The binder covers a surface of its target, a bacterial DUF6968 domain-containing protein, where a helix lies beside short strands and loops. The helix offers leucines among polar and charged side chains, while the strands and loops add prolines, a tyrosine, a histidine and charges of both signs.

Target sequence: MDDPIATMEMMAVHPDGTRAPLIVEIGKPYSVDTEEWACPVSLKPLYPRLPDQHGVDSMQALCLALSLVFDLLSNFKEKGGALQYEEGEEFSINSYGFGRFKPIIQDDPTDE

The binder is an 81-residue miniprotein that meets this surface mainly with its β-strands.

Starting binder sequence: GIVKIFENEYLEIKELEEDEQGNIFVYIVIRRYKDDELLEEVLELKIVNVLINKDGDWFIQGDLSEKEKEAIKKVVLKKLQ

A model of the two together, with the target as the first chain:
Amino acid sequence: MDDPIATMEMMAVHPDGTRAPLIVEIGKPYSVDTEEWACPVSLKPLYPRLPDQHGVDSMQALCLALSLVFDLLSNFKEKGGALQYEEGEEFSINSYGFGRFKPIIQDDPTDE
Amino acid sequence: GIVKIFENEYLEIKELEEDEQGNIFVYIVIRRYKDDELLEEVLELKIVNVLINKDGDWFIQGDLSEKEKEAIKKVVLKKLQ
Repeated sequence: MDDPIATMEMMAVHPDGTRAPLIVEIGKPYSVDTEEWACPVSLKPLYPRLPDQHGVDSMQALCLALSLVFDLLSNFKEKGGALQYEEGEEFSINSYGFGRFKPIIQDDPTDE
Repeated sequence: GIVKIFENEYLEIKELEEDEQGNIFVYIVIRRYKDDELLEEVLELKIVNVLINKDGDWFIQGDLSEKEKEAIKKVVLKKLQ
């Protein structure tokens, strides 16, 4: 991807134990038509390519691209994969807030 | 083509592609019209991005009800036959 606006790098550990770099790139949203925008996205090498994610405006296209990244990384983990820093510590994608902004509301201390 | 999925609500597949790994990508537009007979005044337009990965998992991105997600799957599967 030429001139990404954001990148995120990690190590992917596949269920068979293979460990390799995994790189997320987000490109600049661009207008395709009056109510059609597209956002370049890549998640290599896990997906050799991903199509630009479409939205009605630049914000939606960007958010849907990020949502796809989160969903695909979560799917990789569900299938037995692991995400790590280069040193081997767990890489937590939840800390990035990929459009999954639900505040944790403290429960009433009433018995649960 | 354009498929009616609910009252005044129509689904159009804009693009459908398959890569060498077997991943399928579908770009969809859903329009809700004021008058089902005239199909002129669009009250709502939804952009939908669909990925069916090589393992058969579905990723449907968009502001969609569960009924809309079910309708999308049905239309896409029929198109892939």

All structures and effects on binding described here are predicted by computation, not measured in a laboratory. Each variant makes one edit to the best design so far and is compared with it.

What happens when Phe25Val shrinks a side chain on the binder's third strand?

The edit is expected to hurt. Valine still rests against target Pro51, as phenylalanine does, but the salt bridge between binder Glu17 and target Arg49 disappears. The cost may lie in that indirect loss.

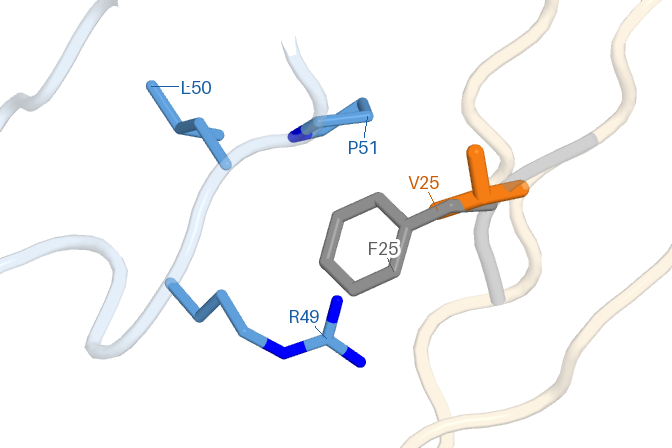
Phe25Val, with the old side chain in gray, the new one in orange and target Arg49, Leu50 and Pro51 in blue. Dashes in these pictures mark polar contacts in a single prediction; some don't hold up in repeat predictions, and the text doesn't count them.

How does Tyr27Val, farther along the same strand, fare?

It is expected to make little difference, so tyrosine stays. Valine keeps the contact with target His54 but gives up the hydrogen bond and packing with target Glu36, which suggests that the tyrosine's hold on Glu36 is dispensable.

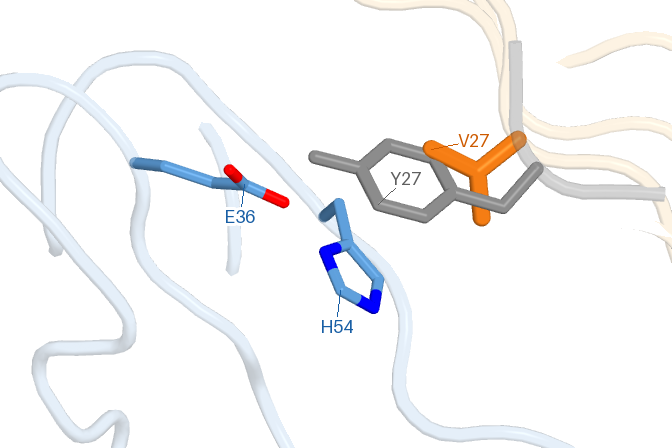
Tyr27Val beside target Glu36 and His54.

What does Phe59Asn do on the binder's fifth strand?

This edit is expected to hurt badly. Phenylalanine lies against Asp71, Leu72 and Asn75 of the target helix, whereas asparagine only hydrogen-bonds to Asp71. Binder Asn53 also loses its hydrogen bond to target Tyr47. A small amide seems a poor substitute for the ring's broad surface.

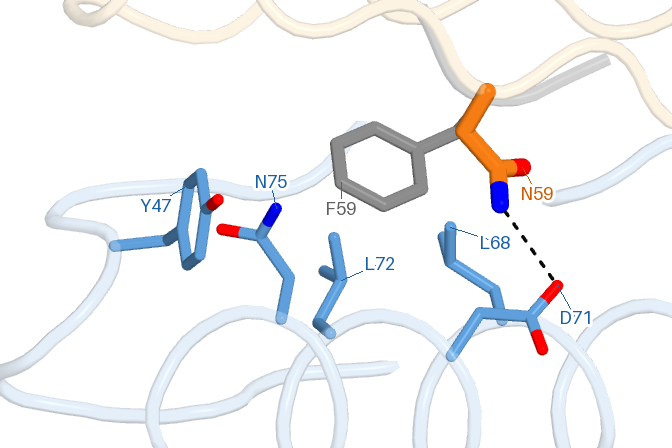
Phe59Asn among target Tyr47, Leu68, Asp71, Leu72 and Asn75.

What if Gln61Tyr brings another ring to the target helix?

The tyrosine is expected to hurt. Glutamine hydrogen-bonds to target Ser67 and Asp71 while touching Ser67 and Leu68. Tyrosine adds packing with target Leu64 and Asp71 and still bonds to Asp71, but drops the bond to Ser67. An amide that serves both polar partners may suit this spot better than extra bulk.

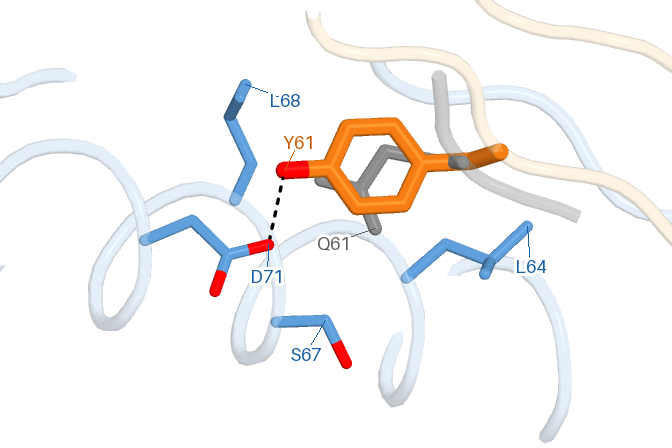
Gln61Tyr facing target Leu64, Ser67, Leu68 and Asp71.

What follows when Glu17Leu removes a charge from the binder's second strand?

The change is expected to hurt. Glutamate forms a salt bridge with target Arg49, while leucine finds no lasting partner on the target. Binder Glu20 now touches target Pro48, but that apparently does not replace the charge pair.

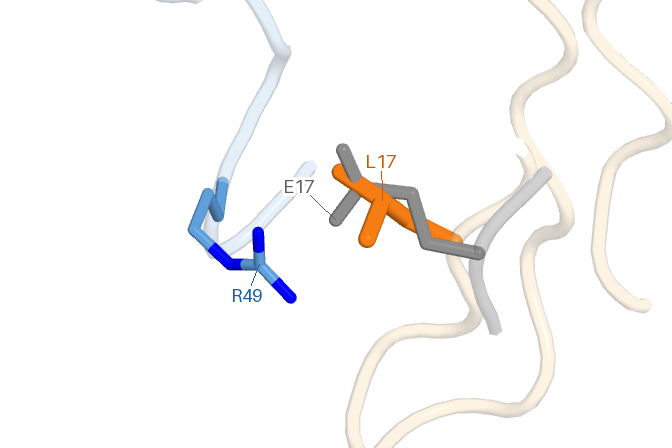
Glu17Leu near target Arg49.

Does trimming the fourth-strand isoleucine with Ile47Val matter?

No real change is expected, and isoleucine is retained. Both side chains sit against target His54, Gly55 and Val56, so the smaller branched residue appears sufficient to cover this patch.

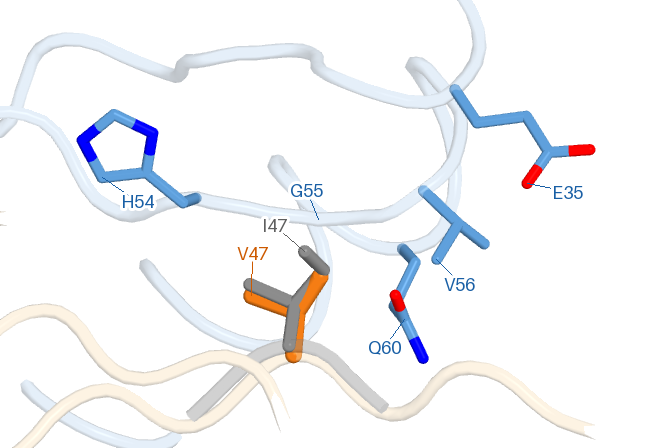
Ile47Val with target Glu35, His54, Gly55, Val56 and Gln60.

How does the second strand take a large aromatic residue, in Glu17Trp?

Tryptophan is expected to hurt a great deal. It lies against target Arg49 and Pro51, but the glutamate's salt bridge to Arg49 is gone. Covering the arginine seems no substitute for pairing with its charge, though the contacts do not explain why the penalty exceeds leucine's.

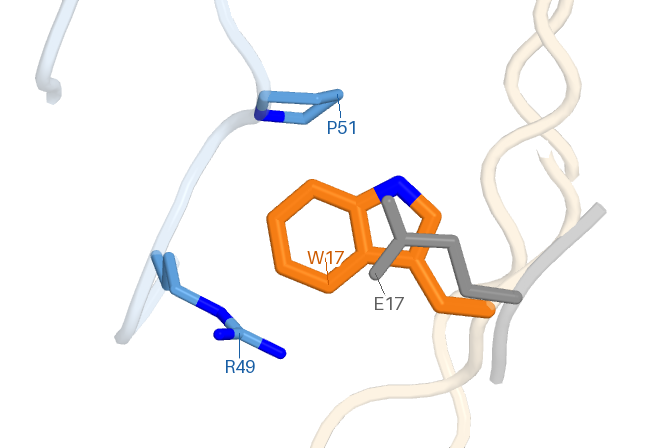
Glu17Trp next to target Arg49 and Pro51.

What is the effect of Gln21Phe, in the loop before the binder's third strand?

It is expected to help, and this variant becomes the best design so far. Both residues contact target Pro48, but aromatic rings often stack well on proline, a plausible source of the gain. Elsewhere, binder Gln61 reaches target Leu64 and hydrogen-bonds to the backbone of Leu68. Binder Asn23 eases away from target Tyr47, and binder Asp57 loses its hydrogen bond to target Asn75.

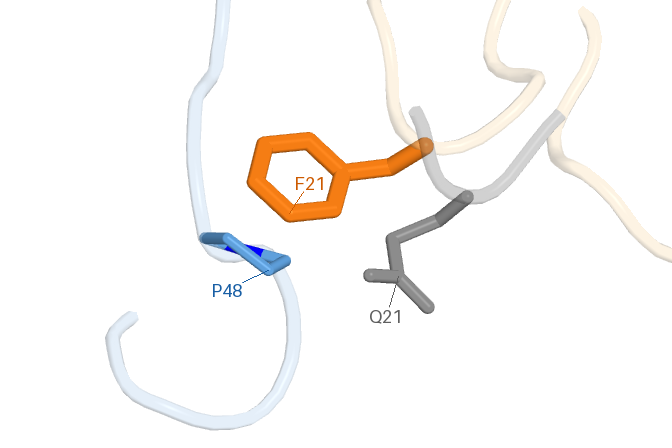
Gln21Phe beside target Pro48.

With Phe21 in place, what does Asn23Lys do on the binder's third strand?

It is expected neither to help nor to hurt, and is not carried forward. Where asparagine only grazes target Tyr47, lysine settles against it and hydrogen-bonds to the backbone of target Arg49. That arginine also gains a salt bridge with binder Glu20 and contact with binder Phe21. The contacts alone do not explain why these additions bring no benefit.

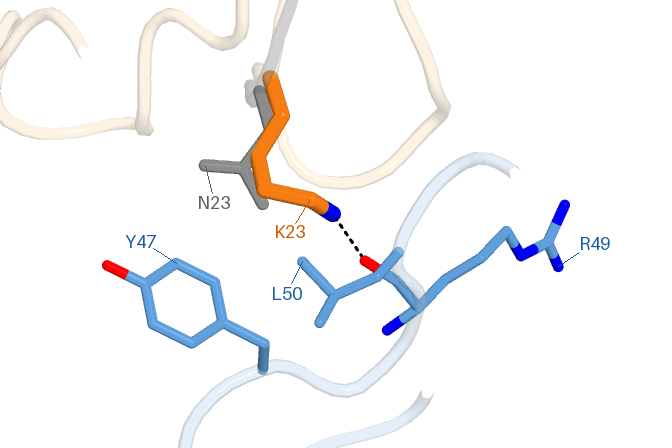
Asn23Lys with target Tyr47, Arg49 and Leu50.

How does a longer amide fare opposite the target helix, in Phe59Gln?

Glutamine is expected to hurt severely. The ring's packing on target Asp71, Leu72 and Asn75 gives way to glancing contact with those residues and Leu68. Binder Gln61 loses its contact with target Leu64 and its backbone bond to Leu68, and binder Asn49 stops packing against target His54. Extra reach apparently cannot stand in for the ring.

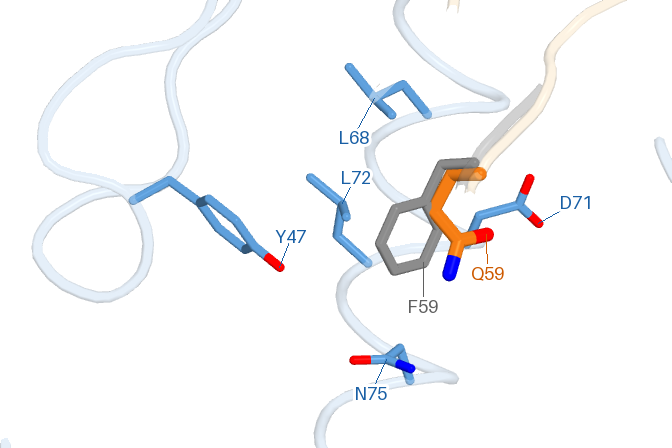
Phe59Gln among target Tyr47, Leu68, Asp71, Leu72 and Asn75.

What comes of Leu45Ile on the binder's fourth strand?

Predicted binding stays about the same, so leucine remains. It only brushes target Val56, and isoleucine does no more than brush Val56 and Glu35. The position is probably too peripheral for the change in branching to matter.

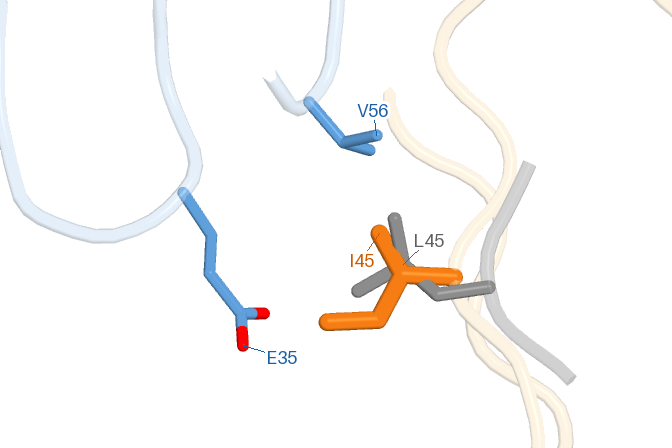
Leu45Ile near target Glu35 and Val56.

How does Phe59Asn behave now that the binder carries Phe21?

Again it is expected to hurt greatly. Asparagine bonds to and touches target Asp71, but lacks the ring's packing on Leu72 and Asn75, and binder Gln61 loses its contact with target Leu64 and its backbone bond to Leu68. Gains elsewhere, including the restored hydrogen bond from binder Asp57 to target Asn75, do not appear to compensate.

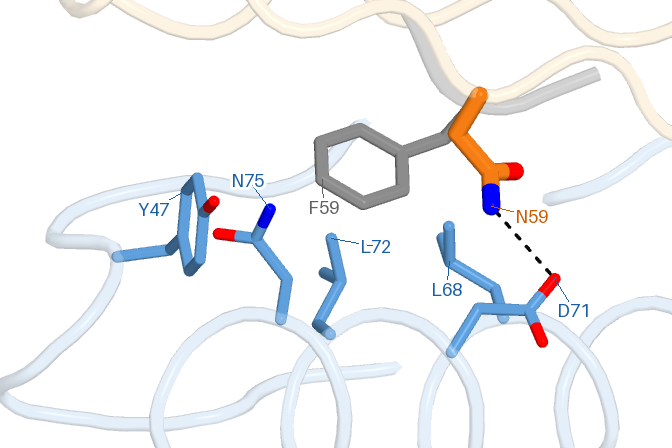
Phe59Asn shown with target Tyr47, Leu68, Asp71, Leu72 and Asn75.

What if Tyr27Arg puts a positive charge on the binder's third strand?

Arginine is expected to help, and it joins Phe21 in the best design so far. It keeps the contact with target His54 and replaces the tyrosine's hydrogen bond to target Glu36 with a salt bridge. Since valine here makes little difference, the gain more likely comes from matching the charge than from removing the ring. Among other shifts, binder Ile47 now touches target Glu36 and binder Asp57 regains its bond to target Asn75, while binder Asn49 no longer packs against target His54.

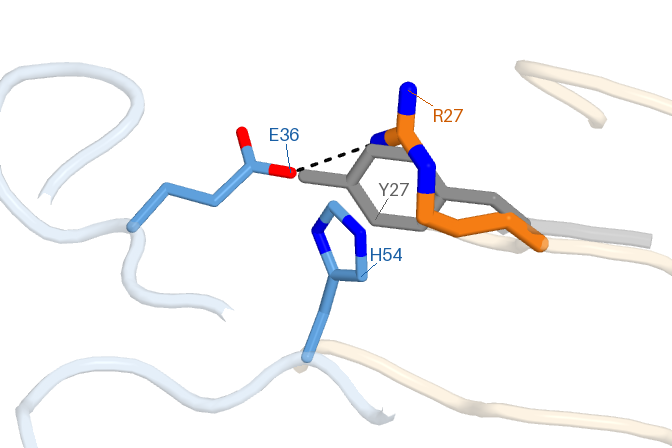
Tyr27Arg beside target Glu36 and His54.

How does this design respond to Phe25Asn, a small polar residue on the same strand?

The edit is expected to have little effect, and phenylalanine is kept. The ring at this stage touches target Arg49 and Pro51; asparagine touches only Pro51, and binder Asp57 loses its bond to target Asn75. Unlike the earlier valine, asparagine leaves binder Glu17 paired with target Arg49. That may explain the difference, although the two edits are made in different designs.

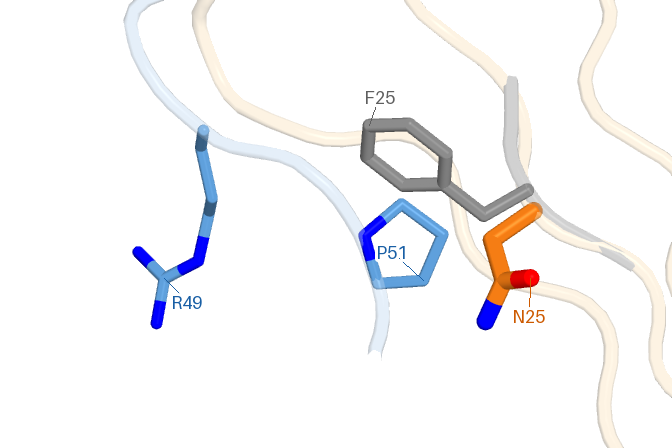
Phe25Asn with target Arg49 and Pro51.

Does reversing a charge on the binder's helix, with Glu66Lys, alter anything?

The expected effect is negligible, and the edit is set aside. Glutamate has no stable contact with the target, and lysine merely skims target Ile105, so this position seems to lie outside the main interface.

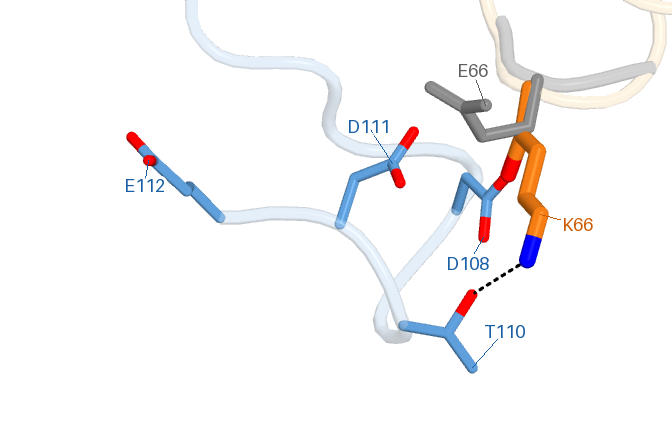
Glu66Lys with target Asp108, Thr110, Asp111 and Glu112.

What happens when Asp57Glu lengthens an acid on the binder's fifth strand?

Binding is expected to be much the same, so aspartate stays. Either acid hydrogen-bonds to target Asn75 and forms a salt bridge with target Lys79. Glutamate also lies against Lys79, which gains a salt bridge with binder Asp55, but the shorter acid may already supply what this site needs.

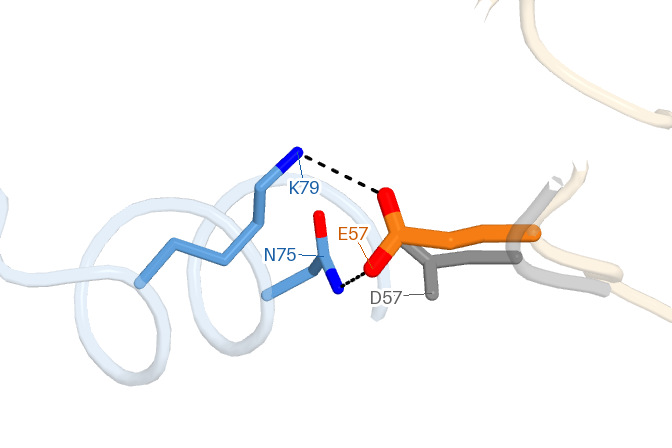
Asp57Glu facing target Asn75 and Lys79.

What does Glu17Lys, a charge reversal on the binder's second strand, do?

It is expected to leave binding about where it is, and is not adopted. Lysine loses the salt bridge to target Arg49 and makes no persistent target contact, but binder Glu20 pairs with the arginine instead. That handover, absent with leucine and tryptophan, may be why lysine is tolerated.

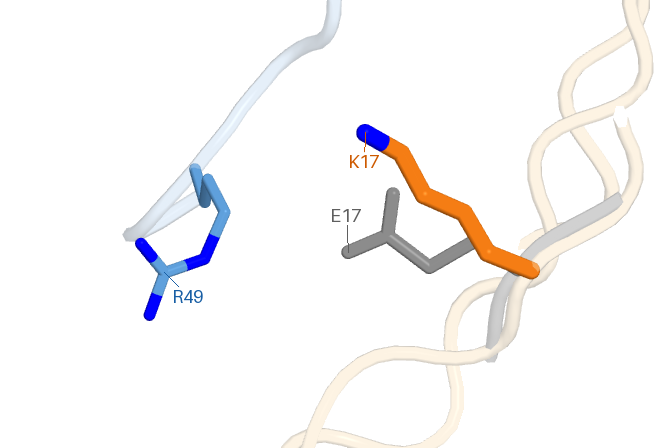
Glu17Lys near target Arg49.

Which design comes out best overall?

It is the one carrying Gln21Phe and Tyr27Arg, which together are expected to help greatly relative to the starting binder. Its interface is predicted with confidence.

Final binder sequence: GIVKIFENEYLEIKELEEDEFGNIFVRIVIRRYKDDELLEEVLELKIVNVLINKDGDWFIQGDLSEKEKEAIKKVVLKKLQ

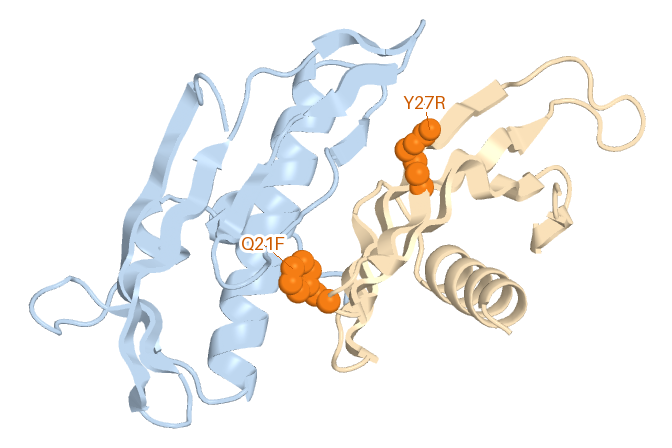
The final complex, with the target in pale blue, the binder in pale orange and the side chains changed by Gln21Phe and Tyr27Arg as orange spheres.

What does this target want from a binder?

Along the target helix, the predictions favor phenylalanine at binder position 59, covering target Asp71, Leu72 and Asn75, and glutamine at 61, bonding to target Ser67 and Asp71. Either acid serves at binder position 57, opposite target Lys79. Across the loops and strands, they favor an aromatic ring at binder position 21 against target Pro48, arginine at 27 beside target Glu36, and an acidic partner for target Arg49, whether binder Glu17 or Glu20.

Isoleucine or valine suits binder position 47, and position 25 accepts phenylalanine or asparagine. Binder Asn49, Leu51 and Asn53 also sit in the modelled interface, but no variant tests them.

The predictions argue most strongly against an amide at binder position 59 or tryptophan at 17, and also against leucine at 17, valine at 25 and tyrosine at 61. Added contact alone does not reliably improve predicted binding; what seems to count is how well a side chain's chemistry matches the target residue it faces.